Nanobody variants against the plasmid maintenance system killer protein

The target is the plasmid maintenance system killer protein from Bifidobacterium bifidum: MRTRDKELNDFLYGGRYPNDYPAGLERALMRKLQMLKAAHDLKDLRIPPGNRLEPLKGGLAGHWSIRVNKQWRLVFQWDTTEREATDVYFDDYHD

The starting nanobody, numbered sequentially rather than by an antibody scheme, is: QVQLQESGGGLVQAGGSLRLSCTTSGFISDDTEDSWFRQAPGEEREFVGAILSDNGDTDYADSVKGRFTISRDNAKNTFYLQMNSLKTEDTAVYYCAKLDLSEPWNPLSGKLYWGQGTQVTVSS

Predicted starting complex, target first:
Amino acid sequence: MRTRDKELNDFLYGGRYPNDYPAGLERALMRKLQMLKAAHDLKDLRIPPGNRLEPLKGGLAGHWSIRVNKQWRLVFQWDTTEREATDVYFDDYHD
Amino acid sequence: QVQLQESGGGLVQAGGSLRLSCTTSGFISDDTEDSWFRQAPGEEREFVGAILSDNGDTDYADSVKGRFTISRDNAKNTFYLQMNSLKTEDTAVYYCAKLDLSEPWNPLSGKLYWGQGTQVTVSS
């Protein structure tokens, strides 16, 4: 798995929860990051169903997302050769 | 050992309300993702909504947002789907599901539990 930014990567490997990230999401975010790291196929991320795995459109075509909560998501590309998520970032997604 | 049982389905007129319950028997941790799905005849099973375990936040399909509400009563090992302003297109078999999050995530582990389904029929 390859993240877009260093703060997210550092958090994944035991670093501090970034101060500019929303309060109360540390455990949820870590859980979703571990799912991205552990997946071997994109379809693995359909479980749990609350991930709401979906392809993104428009300027984010070629990207996928999974929900962290109703307002925040992880956005990523999927490398079918290396079988891993790439360009992973934590995104403020408002309805 | 872990079993989910839906209740509260039935026949209701459009504009009406129903409350579905999903009761868990057997031991499961309190750290779960609790969700509802539905399936109309000839259609794929569709996500309705979920409680995401870590902060109790909820998420809903666009088609039900503002009309449906998911809640929990952990003391009763039960979670609910409150359905308001029902439409004929809400007619389906509704399934509850519970994912045990207390163990490391593995898509092959089968820690996702399903109920048997309850029919909801909305008449015009």
């Amino acid at each position: 798995m390859r993240t877009r930014d260093k703060e997210l990567n550092d958090f994944l490997y035991g670093g501090r929860y970034p101060n500019d990230y929303p309060a109360g999401l540390e455990r949820a975010l870590m859980r979703k990051l571990q799912m991205l790291k552990a997946a071997h196929d994109l379809k693995d991320l359909r479980i749990p169903p609350g991930n709401r795995l979906e392809p993104l459109k428009g300027g984010l075509a070629g990207h996928w997302s999974i929900r962290v909560n109703k307002q925040w998501r992880l956005v990523f590309q999927w490398d079918t050769t290396e079988r891993e998520a790439t360009d992973v970032y934590f995104d403020d997604y408002h309805d | 050992q872990v079993q989910l049982q839906e209740s509260g389905g039935g026949l209701v007129q459009a504009g009406g309300s129903l409350r579905l319950s999903c009761t868990t028997s057997g031991f499961i941790s309190d750290d779960t993702e609790d969700s509802w799905f539905r399936q109309a005849p000839g259609e794929e099973r569709e996500f309705v909504g979920a409680i995401l375990s870590d902060n109790g936040d909820t998420d809903y399909a666009d088609s039900v947002k503002g009309r449906f509400t998911i809640s929990r009563d952990n003391a009763k090992n039960t979670f609910y789907l409150q359905m308001n302003s029902l439409k004929t297109e809400d007619t389906a078999v509704y399934y509850c599901a519970k994912l045990d999050l207390s163990e490391p995530w593995n898509p092959l582990s089968g820690k996702l539990y399903w109920g048997q389904g309850t029919q909801v029929t909305v008449s015009s």

Every structure and every effect on binding described here comes from computation, not from experiment.

The first mutant changes Pro107 to Tyr in the binder's CDR3, and computed binding goes up. Proline rests against target Asp44, whereas tyrosine lies against target Arg31 and Met35 and hydrogen bonds to Gln34. Binder Leu108 gains contact with the same helix, while Trp105 loses some. The larger side chain and freer backbone may help the loop settle there. This mutant becomes the working design.

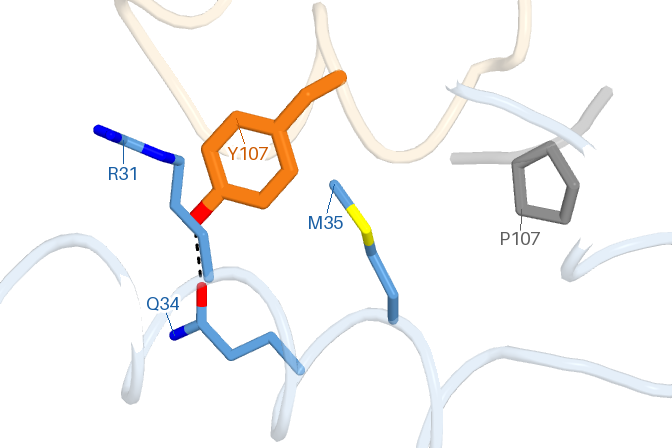
Pro107 to Tyr, with the old binder laid onto the new pose, the old side chain gray, the new one orange, and target Arg31, Gln34 and Met35 blue. The close-ups each come from a single predicted structure, whose polar contacts are dashed; the discussion ignores those that don't recur across predictions.

Changing Glu33 to Trp in CDR1 sends computed binding sharply down. Glutamate sits against target Pro48 and hydrogen bonds to the backbone of Gly50. The mutant has no reliable pose, but a bulky indole probably cannot replace that bond.

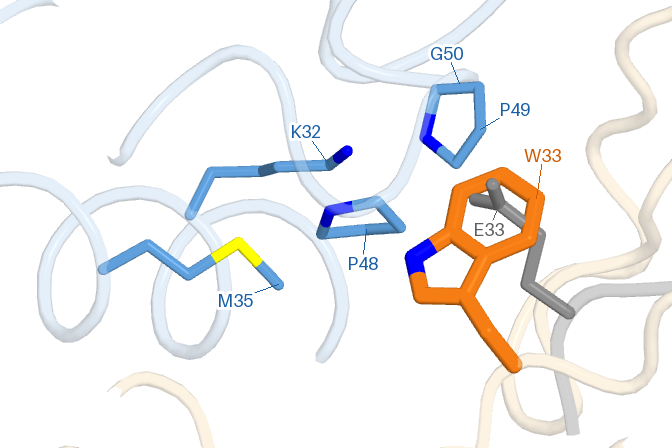
Glu33 to Trp beside target Pro48, Pro49 and Gly50.

Tyr107 to Phe with Leu108 to Glu, both in CDR3, makes a poorer predicted binder. The ring loses its hydrogen bond to target Gln34 and moves to Ala38, Ala39 and Asp44. Leucine covers target Gln34, Met35 and Ala38, while glutamate finds no lasting partner. This pair alone cannot show which loss matters.

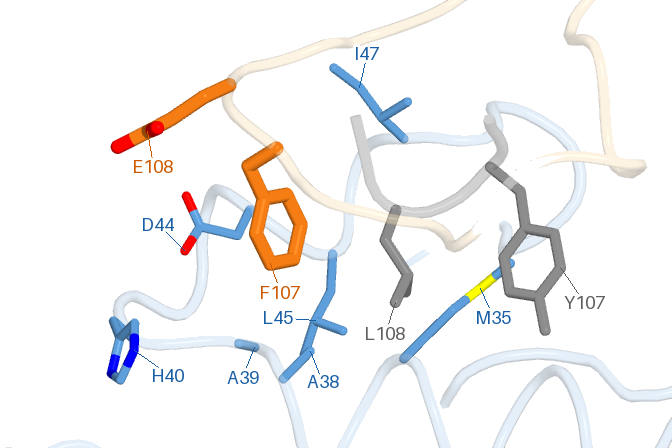
Tyr107 to Phe and Leu108 to Glu, with the old binder laid onto the new pose, near target Met35, Ala38, Ala39 and Asp44.

In CDR2, Ser53 to Arg with Asp57 to Glu leaves computed binding about level. Serine has no stable contact, and aspartate only grazes target Asn69 and Lys70. Arginine hydrogen bonds to the backbone of target Gly24, and glutamate leans on Asn69 and Lys70, bonding to the latter's backbone. The cost of ordering and desolvating long polar side chains may cancel these gains. Neither edit is kept.

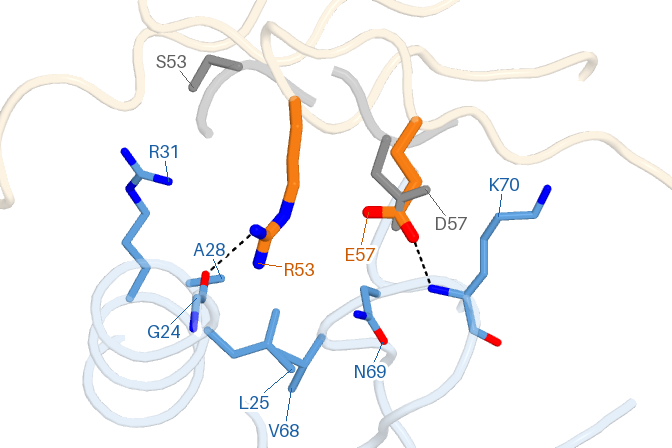
Ser53 to Arg and Asp57 to Glu with target Gly24, Asn69 and Lys70.

With Leu108 to Glu alone, computed binding goes down. Leucine's contacts with the target helix vanish again, and binder Tyr107 lets go of target Arg31 and Gln34. Extra packing by binder Trp105 does not make up the difference. A charge seems ill suited to the nonpolar patch at target Met35 and Ala38, which could also account for the earlier pairing with Phe107.

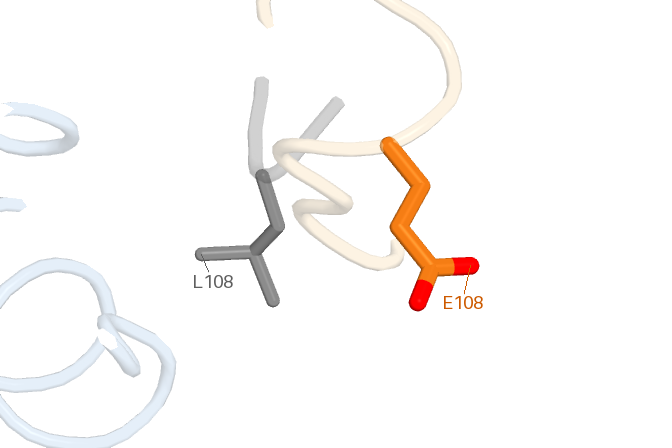
Leu108 to Glu, with the old binder laid onto the new pose.

Combining Asp31 to Trp in CDR1 with Asp57 to Thr in CDR2 gives a much poorer predicted binder, which cannot be placed with confidence. Binder Asp31 forms salt bridges with target Arg27 and Arg31, while Asp57 hardly reaches the target. Losing those bridges is the likelier cause, though the edits are not tested separately.

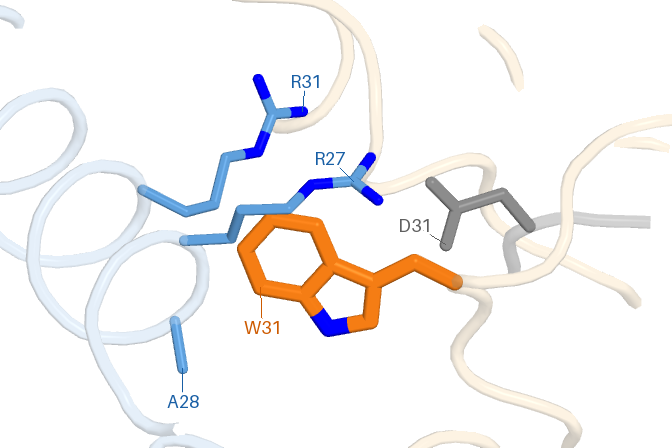
Asp31 to Trp facing target Arg27, Ala28 and Arg31.

The next mutant takes Glu33 to Phe, and computed binding drops steeply. No dependable pose emerges. Phenylalanine is smaller than tryptophan, but its side chain cannot hydrogen bond to the backbone of target Gly50. Nearby prolines are apparently not enough to make an aromatic ring welcome here.

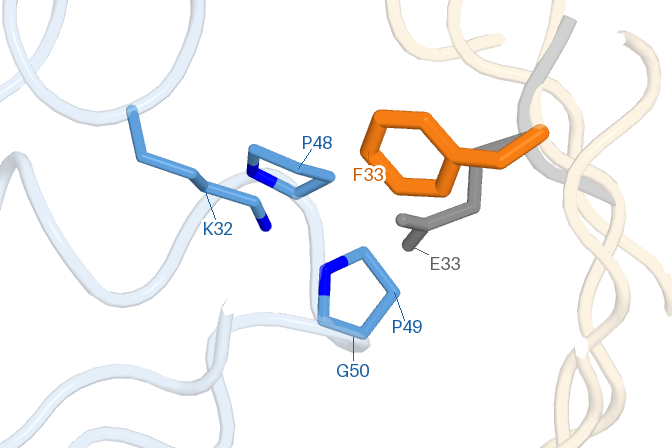
Glu33 to Phe, laid onto the earlier pose, with target Pro48, Pro49 and Gly50.

Asp54 to Glu with Asp57 to Arg, both in CDR2, takes computed binding far down. Binder Asp54 normally bridges to target Arg27 and Arg31. Glutamate keeps the charge but may overshoot, and the new arginine would put a positive charge near target Lys70. With the mutant's pose uncertain, both explanations are tentative.

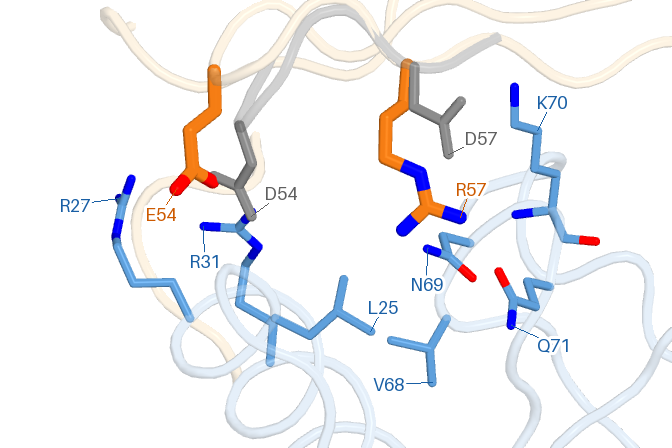
Asp54 to Glu and Asp57 to Arg, laid onto the earlier pose, with target Arg27, Arg31, Asn69 and Lys70.

At the same positions, Asp54 to Trp with Asp57 to Tyr yields a far poorer predicted binder with no settled pose. Two acids facing a basic surface become large neutral rings. Lost salt bridges from binder Asp54 are a plausible cause, as is crowding at either site.

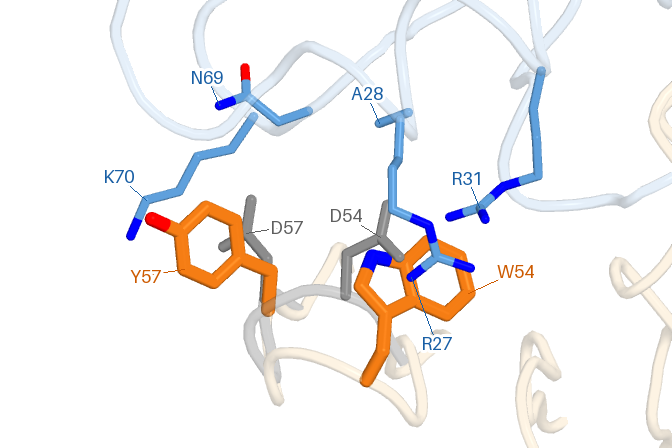
Asp54 to Trp and Asp57 to Tyr, laid onto the earlier pose, with target Arg27, Arg31, Asn69 and Lys70.

After Leu101 to Arg in CDR3, computed binding falls a long way. Leucine lies against target Arg31, so the edit would replace a nonpolar contact with two neighboring positive charges. Repulsion is a reasonable inference, although the modelled complex is too uncertain to show it.

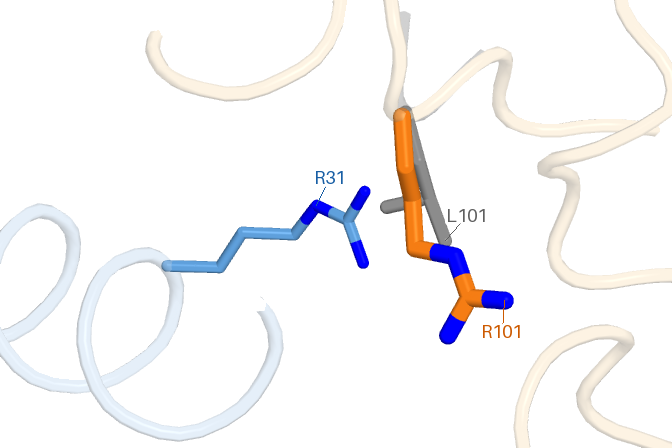
Leu101 to Arg next to target Arg31.

Ser35 to Trp in CDR1 produces a poorer predicted binder. Serine only brushes target Pro49, while tryptophan presses on Pro49 and Gly50. However, binder Glu33 loses its contact with target Pro48 and its bond to Gly50, and the binder's framework Phe47 comes off Pro49. The ring seems to displace more useful contacts than it adds.

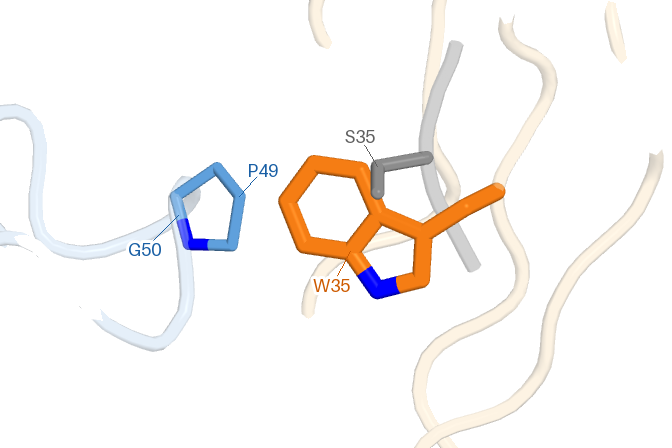
Ser35 to Trp against target Pro49 and Gly50.

Changing Leu99 to Val in CDR3 raises computed binding. Leucine touches target Pro48, while valine touches both Ile47 and Pro48, and binder Leu101 now reaches Pro48 too. The shorter side chain may let CDR3 fit this target loop more closely. The gain comes even though binder Asp54 loses its bridge to target Arg31, and Tyr107 its contacts with target Arg31 and Gln34. Val99 joins Tyr107 in the working design.

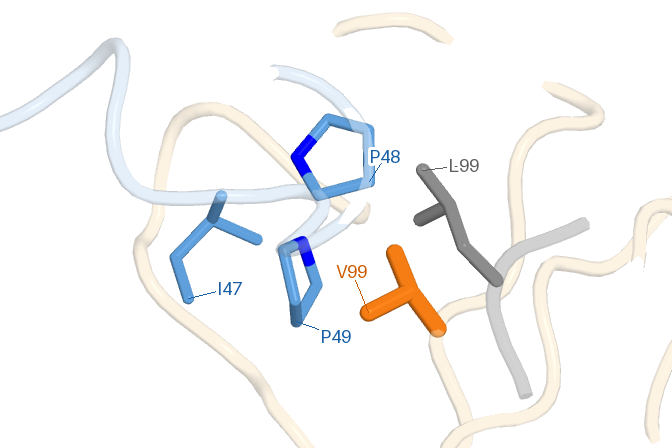
Leu99 to Val with target Ile47, Pro48 and Pro49.

A mutant carrying Leu101 to Ile and Gly110 to Arg, both in CDR3, is a much better predicted binder. The edited residues' own contacts do not explain why: isoleucine meets target Arg31 and Pro48 as leucine does, and arginine, like glycine, only skims target Ile47. Elsewhere, binder Trp105 gains target Met35, Ile47 and Pro48, while Tyr107 stops packing against Met35 and Leu108 leaves Ala38. The loop may be seated better overall, but neither edit can take the credit alone. Both enter the working design.

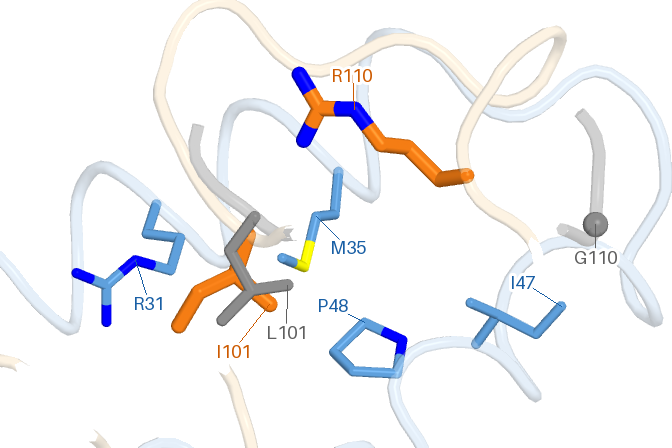
Leu101 to Ile and Gly110 to Arg with target Arg31, Met35, Ile47 and Pro48.

Returning Val99 to Leu in this background brings computed binding down. Either residue touches target Pro48, but with leucine, binder Ile101 loses Pro48 and Trp105 loses target Met35 and Ile47. Binder Tyr107 regains target Arg31 and Gln34, and framework Lys65 approaches the like charge of target Arg52. Valine again seems to help by letting its neighbors pack, and it stays.

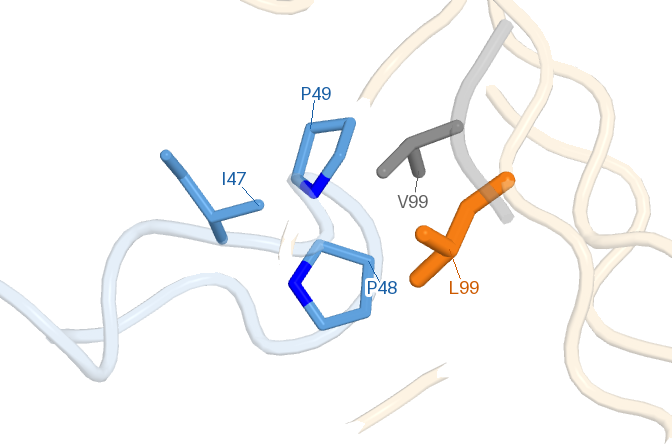
Val99 to Leu with target Ile47, Pro48 and Pro49.

Pairing Glu33 to Arg with Tyr107 to Gly lowers computed binding greatly and leaves no trustworthy pose. The first edit removes the carboxylate that bonds to target Gly50. The second removes a side chain that, in the working design, covers target Ala38, Ala39 and Asp44 and hydrogen bonds to the backbone of Met35. Either loss could be responsible.

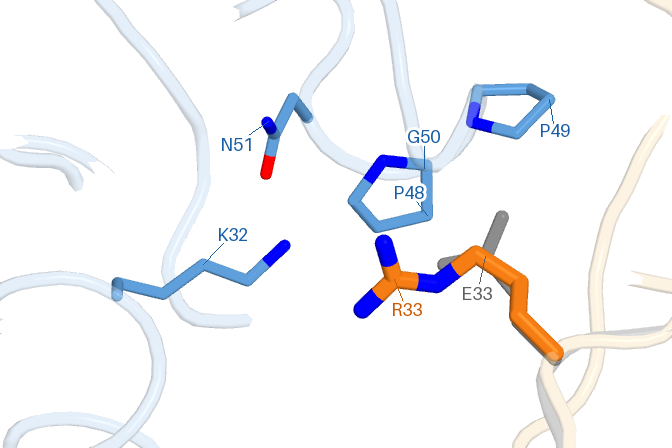
Glu33 to Arg, laid onto the earlier pose, with target Lys32, Pro48, Pro49 and Gly50.

Glu33 to Val on its own makes a far poorer predicted binder, again without a clear pose. Valine is small, so bulk alone cannot explain the results at this position. What all the replacements lack is an acidic group to accept the hydrogen bond from the backbone of target Gly50.

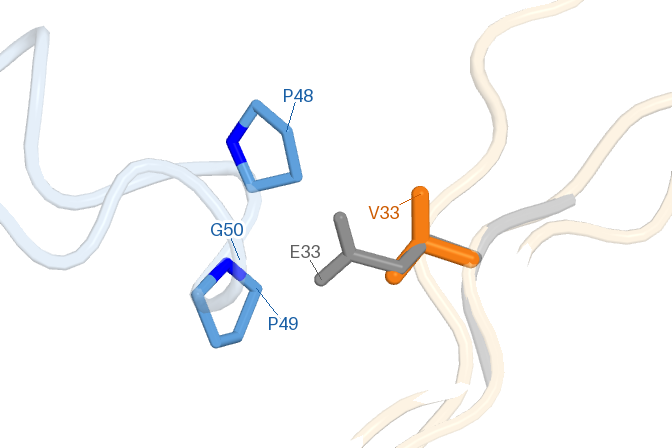
Glu33 to Val beside target Pro48, Pro49 and Gly50.

With Ser35 to Arg in CDR1 and Asp54 to Glu in CDR2, computed binding goes down sharply and the pose becomes unreliable. Arginine may crowd target Pro49, which serine scarcely meets, and glutamate may misalign the salt bridges to target Arg27 and Arg31. Both mutants containing Glu54 fare badly, but each has a second edit, so its role remains open.

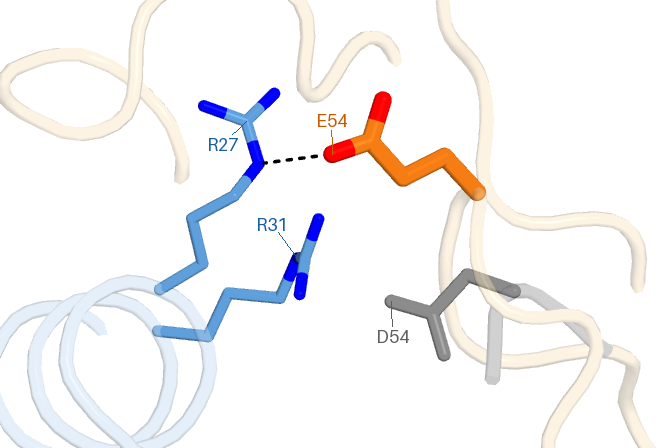
Asp54 to Glu facing target Arg27 and Arg31.

The best design overall carries Leu99 to Val, Leu101 to Ile, Pro107 to Tyr and Gly110 to Arg. It is a far better predicted binder than the start, and its interface is modelled with confidence. Its sequence is: QVQLQESGGGLVQAGGSLRLSCTTSGFISDDTEDSWFRQAPGEEREFVGAILSDNGDTDYADSVKGRFTISRDNAKNTFYLQMNSLKTEDTAVYYCAKVDISEPWNYLSRKLYWGQGTQVTVSS

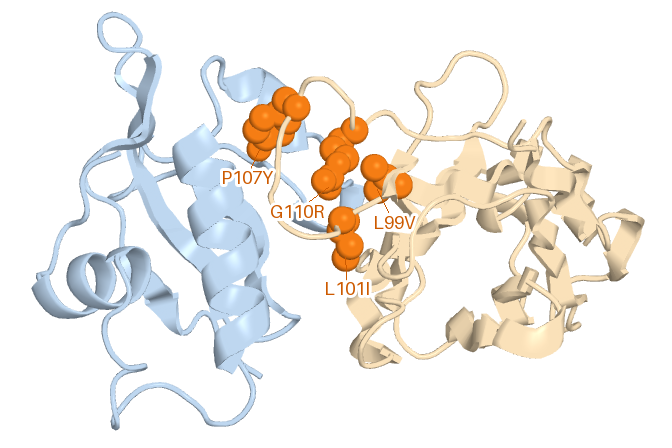
The whole final complex, with the target pale blue, the binder pale orange and the side chains that differ from the start as orange spheres.

For this target, the predictions favor acidic side chains opposite its arginines. Binder Asp31 pairs with target Arg27, and Asp54 with Arg27 and Arg31. Binder Asp59, which is never varied, pairs with target Arg52 and Arg67. The clearest preference is for binder Glu33 at the backbone of target Gly50, where aromatic and small nonpolar replacements alike cause large predicted losses.

Around the target's Ile47, Pro48 and Pro49, the predictions favor close nonpolar packing: a compact valine at binder position 99, and isoleucine at 101, tested only together with Arg110. Binder Trp105, Leu112 and framework Phe37 and Phe47 complete that surface, though none is edited. Near the target helix bearing Met35 and Ala38, tyrosine is preferred at binder position 107 and leucine at 108.

The predictions argue against putting arginine at binder position 101, glutamate at 108 or a bulky residue at 35, and, less certainly, against replacing the aspartates at 31 and 54. New contacts alone do not ensure higher computed binding, so a side chain should also be judged by what it lets its neighbors do.